# Side-chain swaps in a minibinder for a bacterial redox protein

The target is a bacterial redox protein: MYELIGYEKFRNTPSVRFFDVTIATSNIRDLVFHEGPAVSPNNDEDGNWQFYLHPNQEDNLLALTGGRTFFLVNFAWEQPFHVVRLEAGKEILRLPPGTFHRSVSDPDGSLVLNQGVRTERGNIASEFRVYNSGTIPRLQRLLAQVQQPEETAPAIAPRAEVTELHSHTQYFAA

The starting binder: MKDKIYQLRLEGIDLGDPIELEESVDAFFLMIKKGKLKDGNEEPNTEEEMKEALKEIKKILGL

In silico complex, binder last:
């Protein structure tokens, strides 16, 4: 499951010295800047959504400025589709390996620090592969359910449940 | 889409030091302004491009 990880910057305790956001196991660290409301990855020419999927990398995403809306799919989850907000000054979003993810930045853009945990040193190109929902039947069917505003298929409360998971990030206090 | 995406690989940076993080962010935007980074939405960076960008960032940071 994805996780929202708290860090101590808003605890107002003496131990929060630098608003330490470090993920100690991270071995790949990237700054990712989106100009304006960039969609990543882009849609295809027909408007189909596309996704990244990291077979061997966990993402730990922290907004330094602005915000992004993430669209997540993982068929191993009880609820496979989720919409998650990432905002500066809020939790770190952790994505396990094998999670389809797509994002749209806020109108003013966003700057994100990704503290990745990569376990496979092999073909880096596999970690940047773009998956087209128009050519993946299971993904296409799922998205068709969640993108039908009139019928509102019972694909099933995934949005409301995402906001409630915020309270579980308190685990990170270790 | 027309909105660009930029990415920079960081190495040797102490994320627990807010000065080092801020300097890395400043160097990142300087590289964007100078046209040293390509739009990642059009084509993923190659390993050679990331190595070259990392050299420039280290030079800017004095590493």
């Amino acid at each position: 499951m994805y996780e929202l990880i708290g860090y101590e910057k808003f605890r107002n305790t003496p131990s929060v010295r630098f608003f330490d956001v470090t993920i100690a196991t991270s071995n790949i660290r990237d700054l990712v800047f989106h100009e304006g409301p960039a969609v990543s990855p882009n849609n295809d020419e027909d408007g189909n959504w596309q996704f990244y999927l990291h077979p061997n990398q966990e993402d730990n995403l922290l907004a330094l400025t602005g915000g992004r809306t993430f669209f997540l799919v993982n068929f191993a989850w009880e609820q496979p589709f989720h919409v998650v907000r990432l905002e500066a000054g809020k939790e770190i979003l952790r994505l396990p390996p094998g999670t389809f993810h797509r994002s749209v930045s806020d109108p003013d853009g966003s700057l994100v620090l990704n503290q990745g945990v990569r376990t496979e040193r092999g073909n880096i190109a596999s970690e940047f592969r773009v998956y087209n929902s128009g050519t993946i039947p299971r993904l296409q069917r799922l998205l068709a359910q969640v993108q039908q505003p009139e019928e509102t298929a019972p694909a099933i409360a995934p949005r409301a449940e995402v906001t409630e998971l915020h309270s579980h990030t308190q685990y990170f206090a270790a | 889409m027309k909105d660009k995406i930029y990415q920079l690989r960081l190495e040797g940076i102490d994320l627990g030091d807010p000065i080092e993080l801020e300097e890395s962010v400043d160097a990142f935007f300087l590289m964007i302004k100078k046209g040293k980074l390509k739009d990642g939405n059009e084509e993923p960076n190659t390993e050679e491009e990331m190595k070259e960008a990392l050299k420039e960032i280290k030079k800017i940071l004095g590493l």

Every structure and effect reported here comes from computational prediction of the interface, and none has been measured.

## 1. P18→T

Problem: Binder P18, in the first helix, rests against target F18. What is the predicted verdict on P18→T?

Solution: Strongly detrimental. The variant has no reliable placement on the target, so contacts cannot explain the drop. The starting design remains the parent, the best design so far, on which new swaps are made.

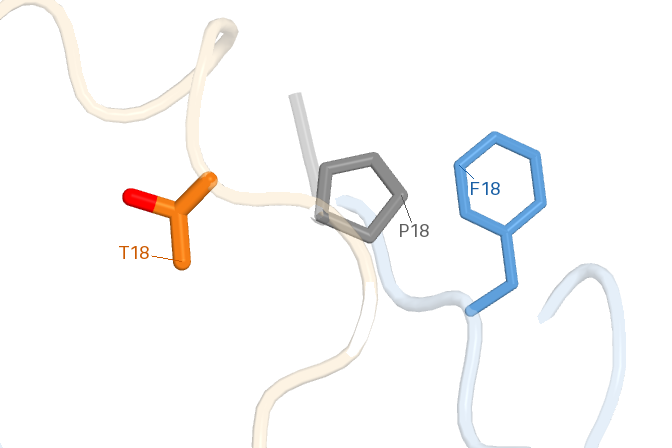
P18→T beside target F18, with the old side chain gray, the new one orange and target residues blue. In every panel, a dashed line is a polar contact in that particular model; some don't hold up in repeat predictions, and the text doesn't count them.

## 2. D3→P, L8→V, G16→S

Problem: Binder loop residue D3 touches target E35, P37 and A38. In the binder's strand, L8 pairs its backbone with target L31, while loop residue G16 grazes target T22. Would these swaps be a predicted step backward?

Solution: No, a step forward, and this variant becomes the parent. In a shifted pose, P3 meets target G36, P37 and A38, and V8 adds packing against target L31. S16 stays peripheral. Removing a negative charge beside target E35 may help, though no swap can be credited alone.

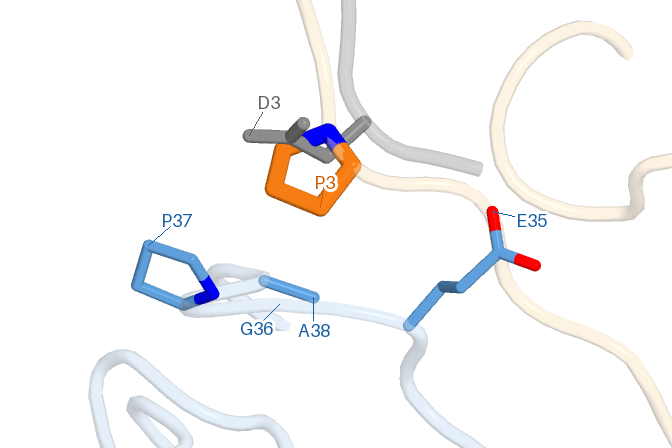
D3→P beside target E35, G36, P37 and A38.

## 3. P3→Q, F28→I, N45→I

Problem: Binder P3 lies along target G36 to A38, helix residue F28 covers target L31, F33 and L111, and loop residue N45 has no lasting contact. Is the variant expected to gain or lose affinity?

Solution: It loses a great deal of predicted affinity. The pose moves, Q3 keeps only target A38, I28 scarcely reaches target L31, and I45 finds no partner. Isoleucine probably cannot span the hydrophobic patch that the ring covers.

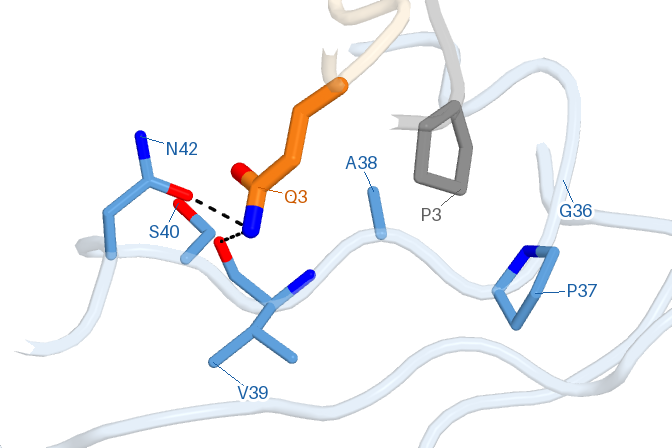
P3→Q near the target loop containing G36, P37 and A38.

## 4. V8→W, R9→K, F29→W

Problem: Binder V8 touches target L31. Its strand neighbor R9 leans on target I28 and forms a salt bridge with target D30, while helix residue F29 meets target F33 and L111. Would the variant be predicted to bind less well than the parent?

Solution: Yes, less well in the model. As the pose shifts, W8 retains only backbone pairing and W29 loses target L111. K9 gives up its packing and salt bridge yet stays near target R118, so uncompensated repulsion may contribute.

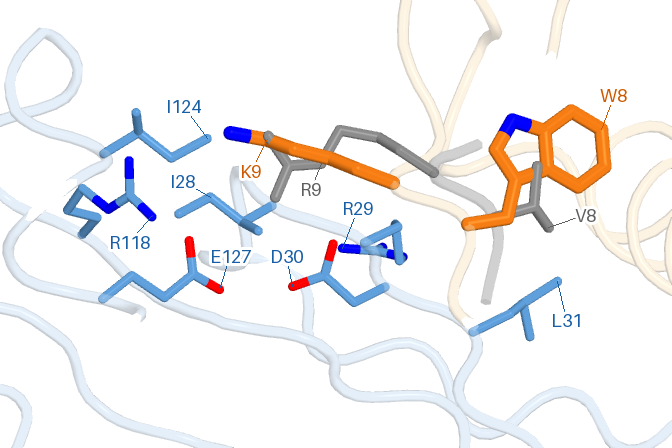
R9→K and V8→W with target I28 to L31, R118, I124 and E127.

## 5. Y6→K, L10→Q, F28→W

Problem: Binder strand residues Y6 and L10 make backbone hydrogen bonds to target F33 and R29, respectively. L10 also touches target L31, part of the patch under binder F28. Does this variant show enhanced predicted affinity?

Solution: No, greatly diminished, and no trustworthy complex emerges. A polar glutamine and an oversized tryptophan could both disturb the hydrophobic patch, but the three swaps cannot be separated.

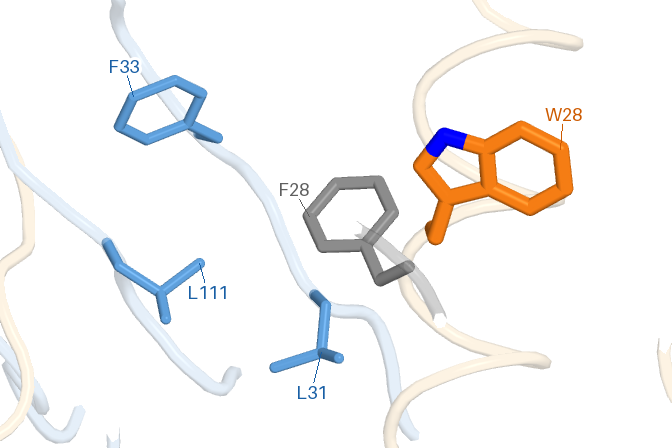
F28→W, laid onto the parent's pose, with target L31, F33 and L111.

## 6. F28→N

Problem: This time only binder F28 changes, over target L31, F33 and L111. Does F28→N push predicted affinity up or down?

Solution: Far down. N28 makes no lasting contact, the binder shifts, and its V8 stops packing against target L31. This single swap suggests that a small polar amide is a poor substitute for a ring that buries nonpolar surface.

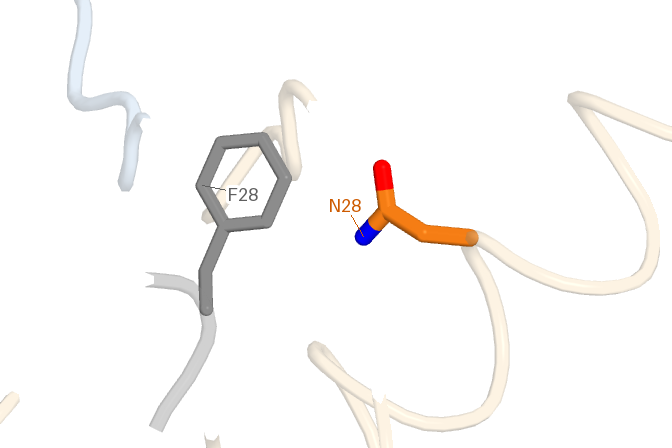
F28→N, with the parent laid onto the new pose.

## 7. K4→L, E22→Y, F29→M

Problem: Binder loop residue K4 holds target E35 through backbone pairing and packing. In the binder's first helix, E22 has no steady partner and F29 touches target F33 and L111. What is the computed verdict?

Solution: Strongly detrimental. In the altered pose, L4 keeps both contacts and Y22 gains target F18, but M29 loses target L111. Thinner coverage of the patch, or the missing positive charge near target E35, may outweigh the added contact.

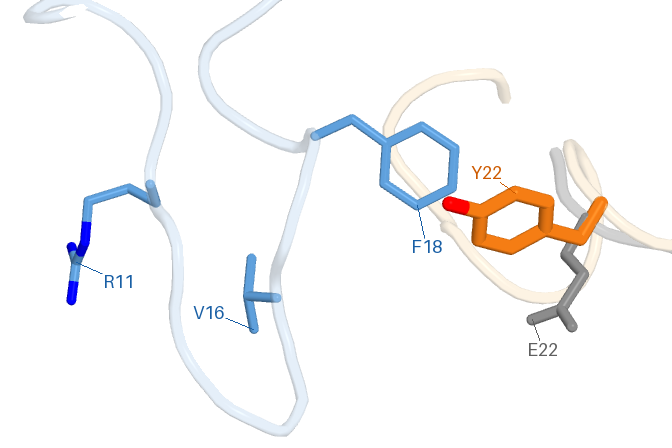
E22→Y with target R11, V16 and F18.

## 8. K4→I

Problem: Binder K4, the partner of target E35, now changes alone. Would K4→I be a step backward?

Solution: Yes, predicted binding worsens sharply. The pose shifts, and I4 keeps the backbone bond without the packing. Leucine keeps both in variant 7, which also fares badly, so lysine's charge may be what matters beside the acidic target E35, although no salt bridge is modelled.

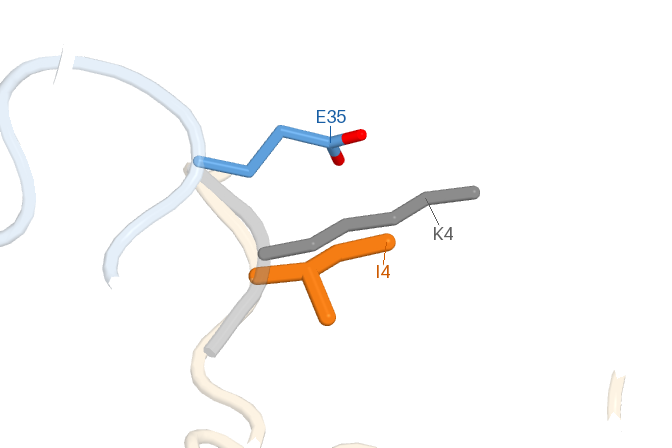
K4→I beside target E35.

## 9. M50→L

Problem: Binder M50, in the second helix, just brushes target D30. Does M50→L gain or lose predicted affinity?

Solution: Neither, and the parent is retained. L50 has no steady contact. The pose adjusts, with binder Q7 gaining a hydrogen bond to target D30 and binder K4 losing its packing against target E35. The methionine appears to contribute little here.

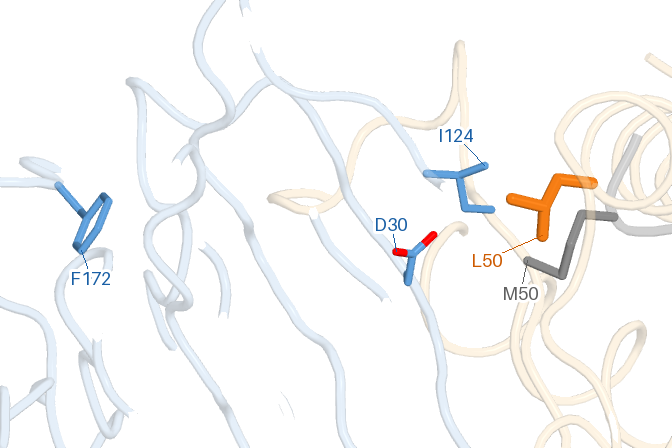
M50→L with target D30, I124 and F172.

## 10. P3→T, Y6→E, V25→L

Problem: Binder P3 sits against target G36 to A38, Y6 pairs with target F33, and helix residue V25 nestles against target L31 and L111. Would this variant be expected to bind less well?

Solution: Yes, far less well by prediction, with no dependable pose to inspect. Leucine might crowd the patch, or glutamate might be repelled by target E35, but both are conjectures.

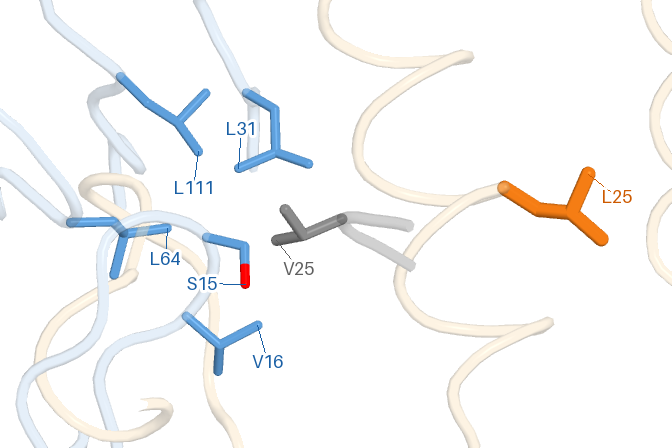
V25→L, laid onto the parent's pose, with target S15, V16, L31, L64 and L111.

## 11. Q7→V

Problem: Binder Q7, in the middle of the strand, touches target V32. Does Q7→V show enhanced predicted affinity over the parent?

Solution: Yes, enhanced, making this the new parent. V7 contacts target D30 as well as V32. Binder I5 gains target S40 and binder I32 gains target F33, though binder L15 loses target L113. Valine favors strand geometry and may steady the pairing.

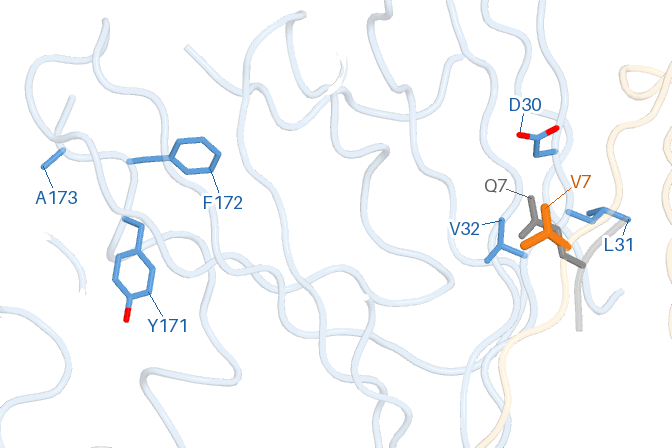
Q7→V with target D30 to V32 and Y171 to A173.

## 12. V7→Q, L10→F, G40→I

Problem: Binder V7 touches target D30 and V32, L10 pairs with target R29 and touches target L31, and loop residue G40 has no steady partner. Do these swaps push predicted affinity up or down?

Solution: Up, and all three pass into the parent. Q7 keeps valine's contacts and hydrogen-bonds to target D30, while F10 keeps leucine's. Binder Q7, I40 and P44 all now meet target F128. Burying that ring is a plausible reason, so the result does not show that glutamine alone beats valine.

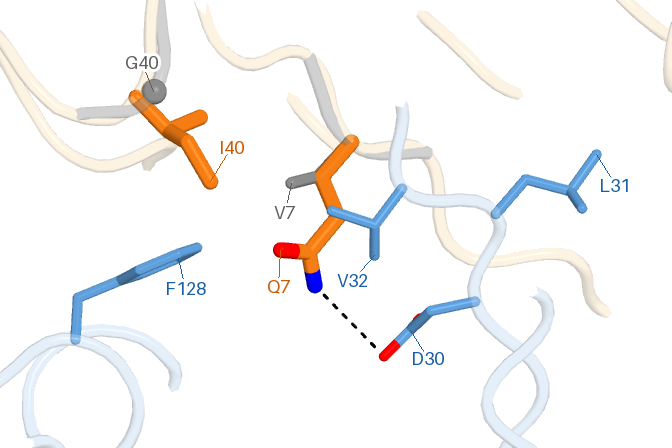
V7→Q and G40→I with target D30, L31, V32 and F128.

## 13. R9→W, L21→I, N41→S

Problem: Binder R9 now forms salt bridges with target D30 and E127. Helix residue L21 touches target L64, and loop residue N41 hydrogen-bonds to target V39 and N42. What is the predicted verdict?

Solution: Detrimental. W9 lies against target I28 and I124 but cannot form salt bridges. I21 only skims target L64 and L113, and S41 hardly reaches target N42. The lost polar interactions probably cost more than the new packing repays.

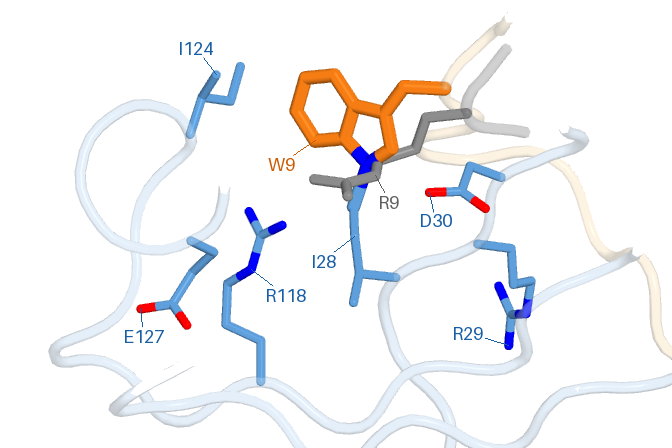
R9→W with target I28 to D30, R118, I124 and E127.

## 14. V8→W, P18→Y, F28→V

Problem: Binder V8 pairs with target L31, P18 touches target F18, and F28 covers target L31, F33 and L111. Would these swaps be a step backward?

Solution: Yes, predicted binding is much worse. W8 keeps the backbone bond, Y18 meets target R17 instead, and V28 merely grazes target L31. Uncovering the patch is a likely contributor, consistent with F28→N.

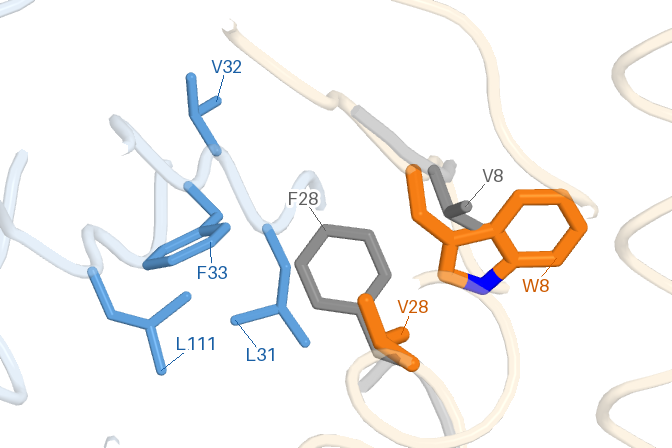
F28→V and V8→W with target L31, V32, F33 and L111.

## 15. P18→N, E22→K, S24→V

Problem: In the binder's first helix, P18 touches target F18, E22 has no lasting contact, and S24 brushes target L31. Does the variant gain or lose predicted affinity?

Solution: Neither, so the parent stays. N18 and K22 lack steady partners and V24 remains marginal, while binder F10 gains packing against target R29, D30 and L113. The proline's contact seems dispensable in this setting, which leaves the large effect of P18→T unexplained.

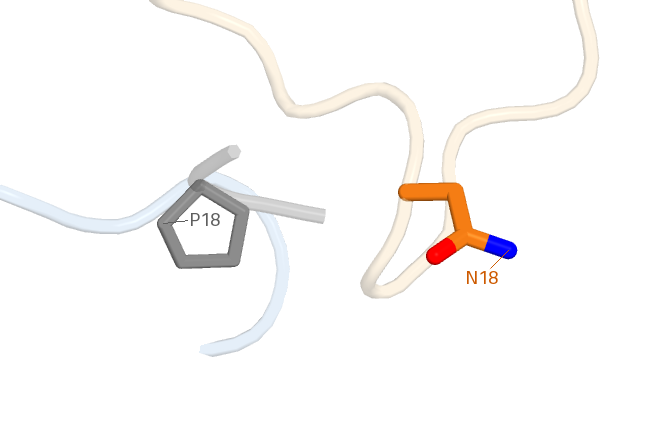
P18→N, with the parent laid onto the new pose.

## 16. P3→R, L15→M, V25→Y

Problem: Binder P3 touches target P37 and A38, loop residue L15 touches target R29, and V25 meets target L31 and L111. Would the variant be predicted to bind less well?

Solution: Yes, less well in the model. R3 keeps its contacts and M15 adds target L31, but Y25 trades target L31 for L64, and binder I40 leaves target F128. Tyrosine may be too bulky for the space valine fills.

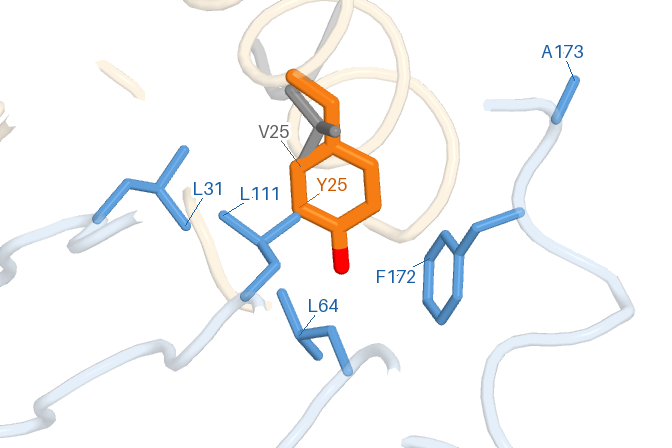
V25→Y with target L31, L64, L111, F172 and A173.

## 17. P3→K, F10→E, N41→T

Problem: Binder P3 meets target P37 and A38, F10 engages target R29 and L31, and N41 hydrogen-bonds to target V39 and N42. Does this variant show enhanced predicted affinity?

Solution: No, diminished. K3 loses target P37, and T41 only brushes target N42, although binder E42 gains a hydrogen bond there. E10 keeps its contacts but puts a charge against nonpolar target L31. That mismatch or the missing asparagine bonds could be responsible.

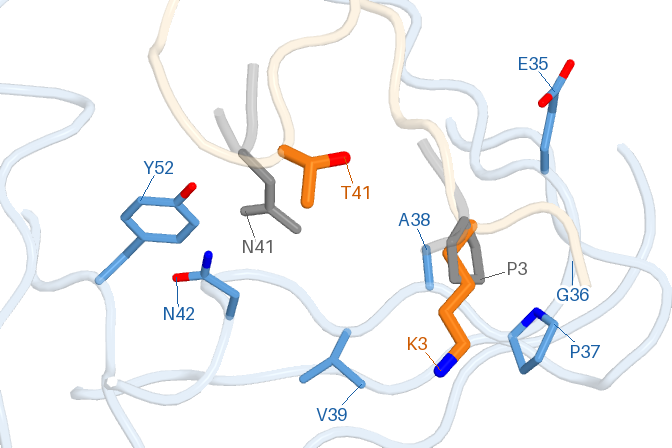
P3→K and N41→T with target E35 to V39, N42 and Y52.

## 18. P3→N

Problem: Binder P3, against target P37 and A38, changes alone. Does P3→N push predicted affinity up or down?

Solution: Neither direction, it seems, and the parent is kept. N3 makes the same contacts, suggesting that this target loop does not require a proline opposite it.

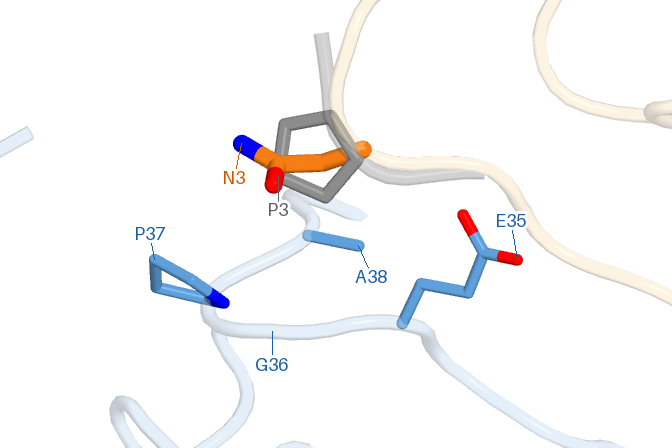
P3→N beside target E35, G36, P37 and A38.

## What the target wants from a binder

The best design is variant 12, which carries D3→P, L8→V, L10→F, G16→S and G40→I and is predicted to bind far better than the start.

Its sequence: MKPKIYQVRFEGIDLSDPIELEESVDAFFLMIKKGKLKDINEEPNTEEEMKEALKEIKKILGL

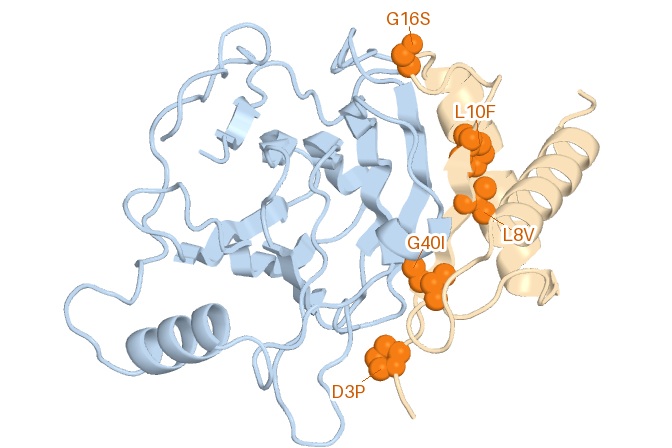
The final complex, with the target pale blue, the binder pale orange and side chains that differ from the start as orange spheres.

The predictions favor a binder whose residues 4, 6, 8 and 10 pair by backbone with target E35, F33, L31 and R29. Along this stretch they favor lysine at 4, valine or glutamine at 7, valine at 8, a hydrophobic residue at 10, and arginine at 9 to reach target D30 and E127. Position 3 accepts proline or asparagine.

Over the target's L31, F33 and L111 patch, the clearest preference is phenylalanine at binder 28, supported by phenylalanine at 29 and a compact valine at 25. In the binder's later loop, the favored arrangement has isoleucine at 40 against target F128 and asparagine at 41 bonding to target V39 and N42.

Single swaps argue against F28→N, K4→I and P18→T. With less certainty, since the swaps come in groups, the predictions also disfavor extra bulk at binder 8 or 25, polar residues at 10, charged residues at 6, and replacing R9, F29 or N41.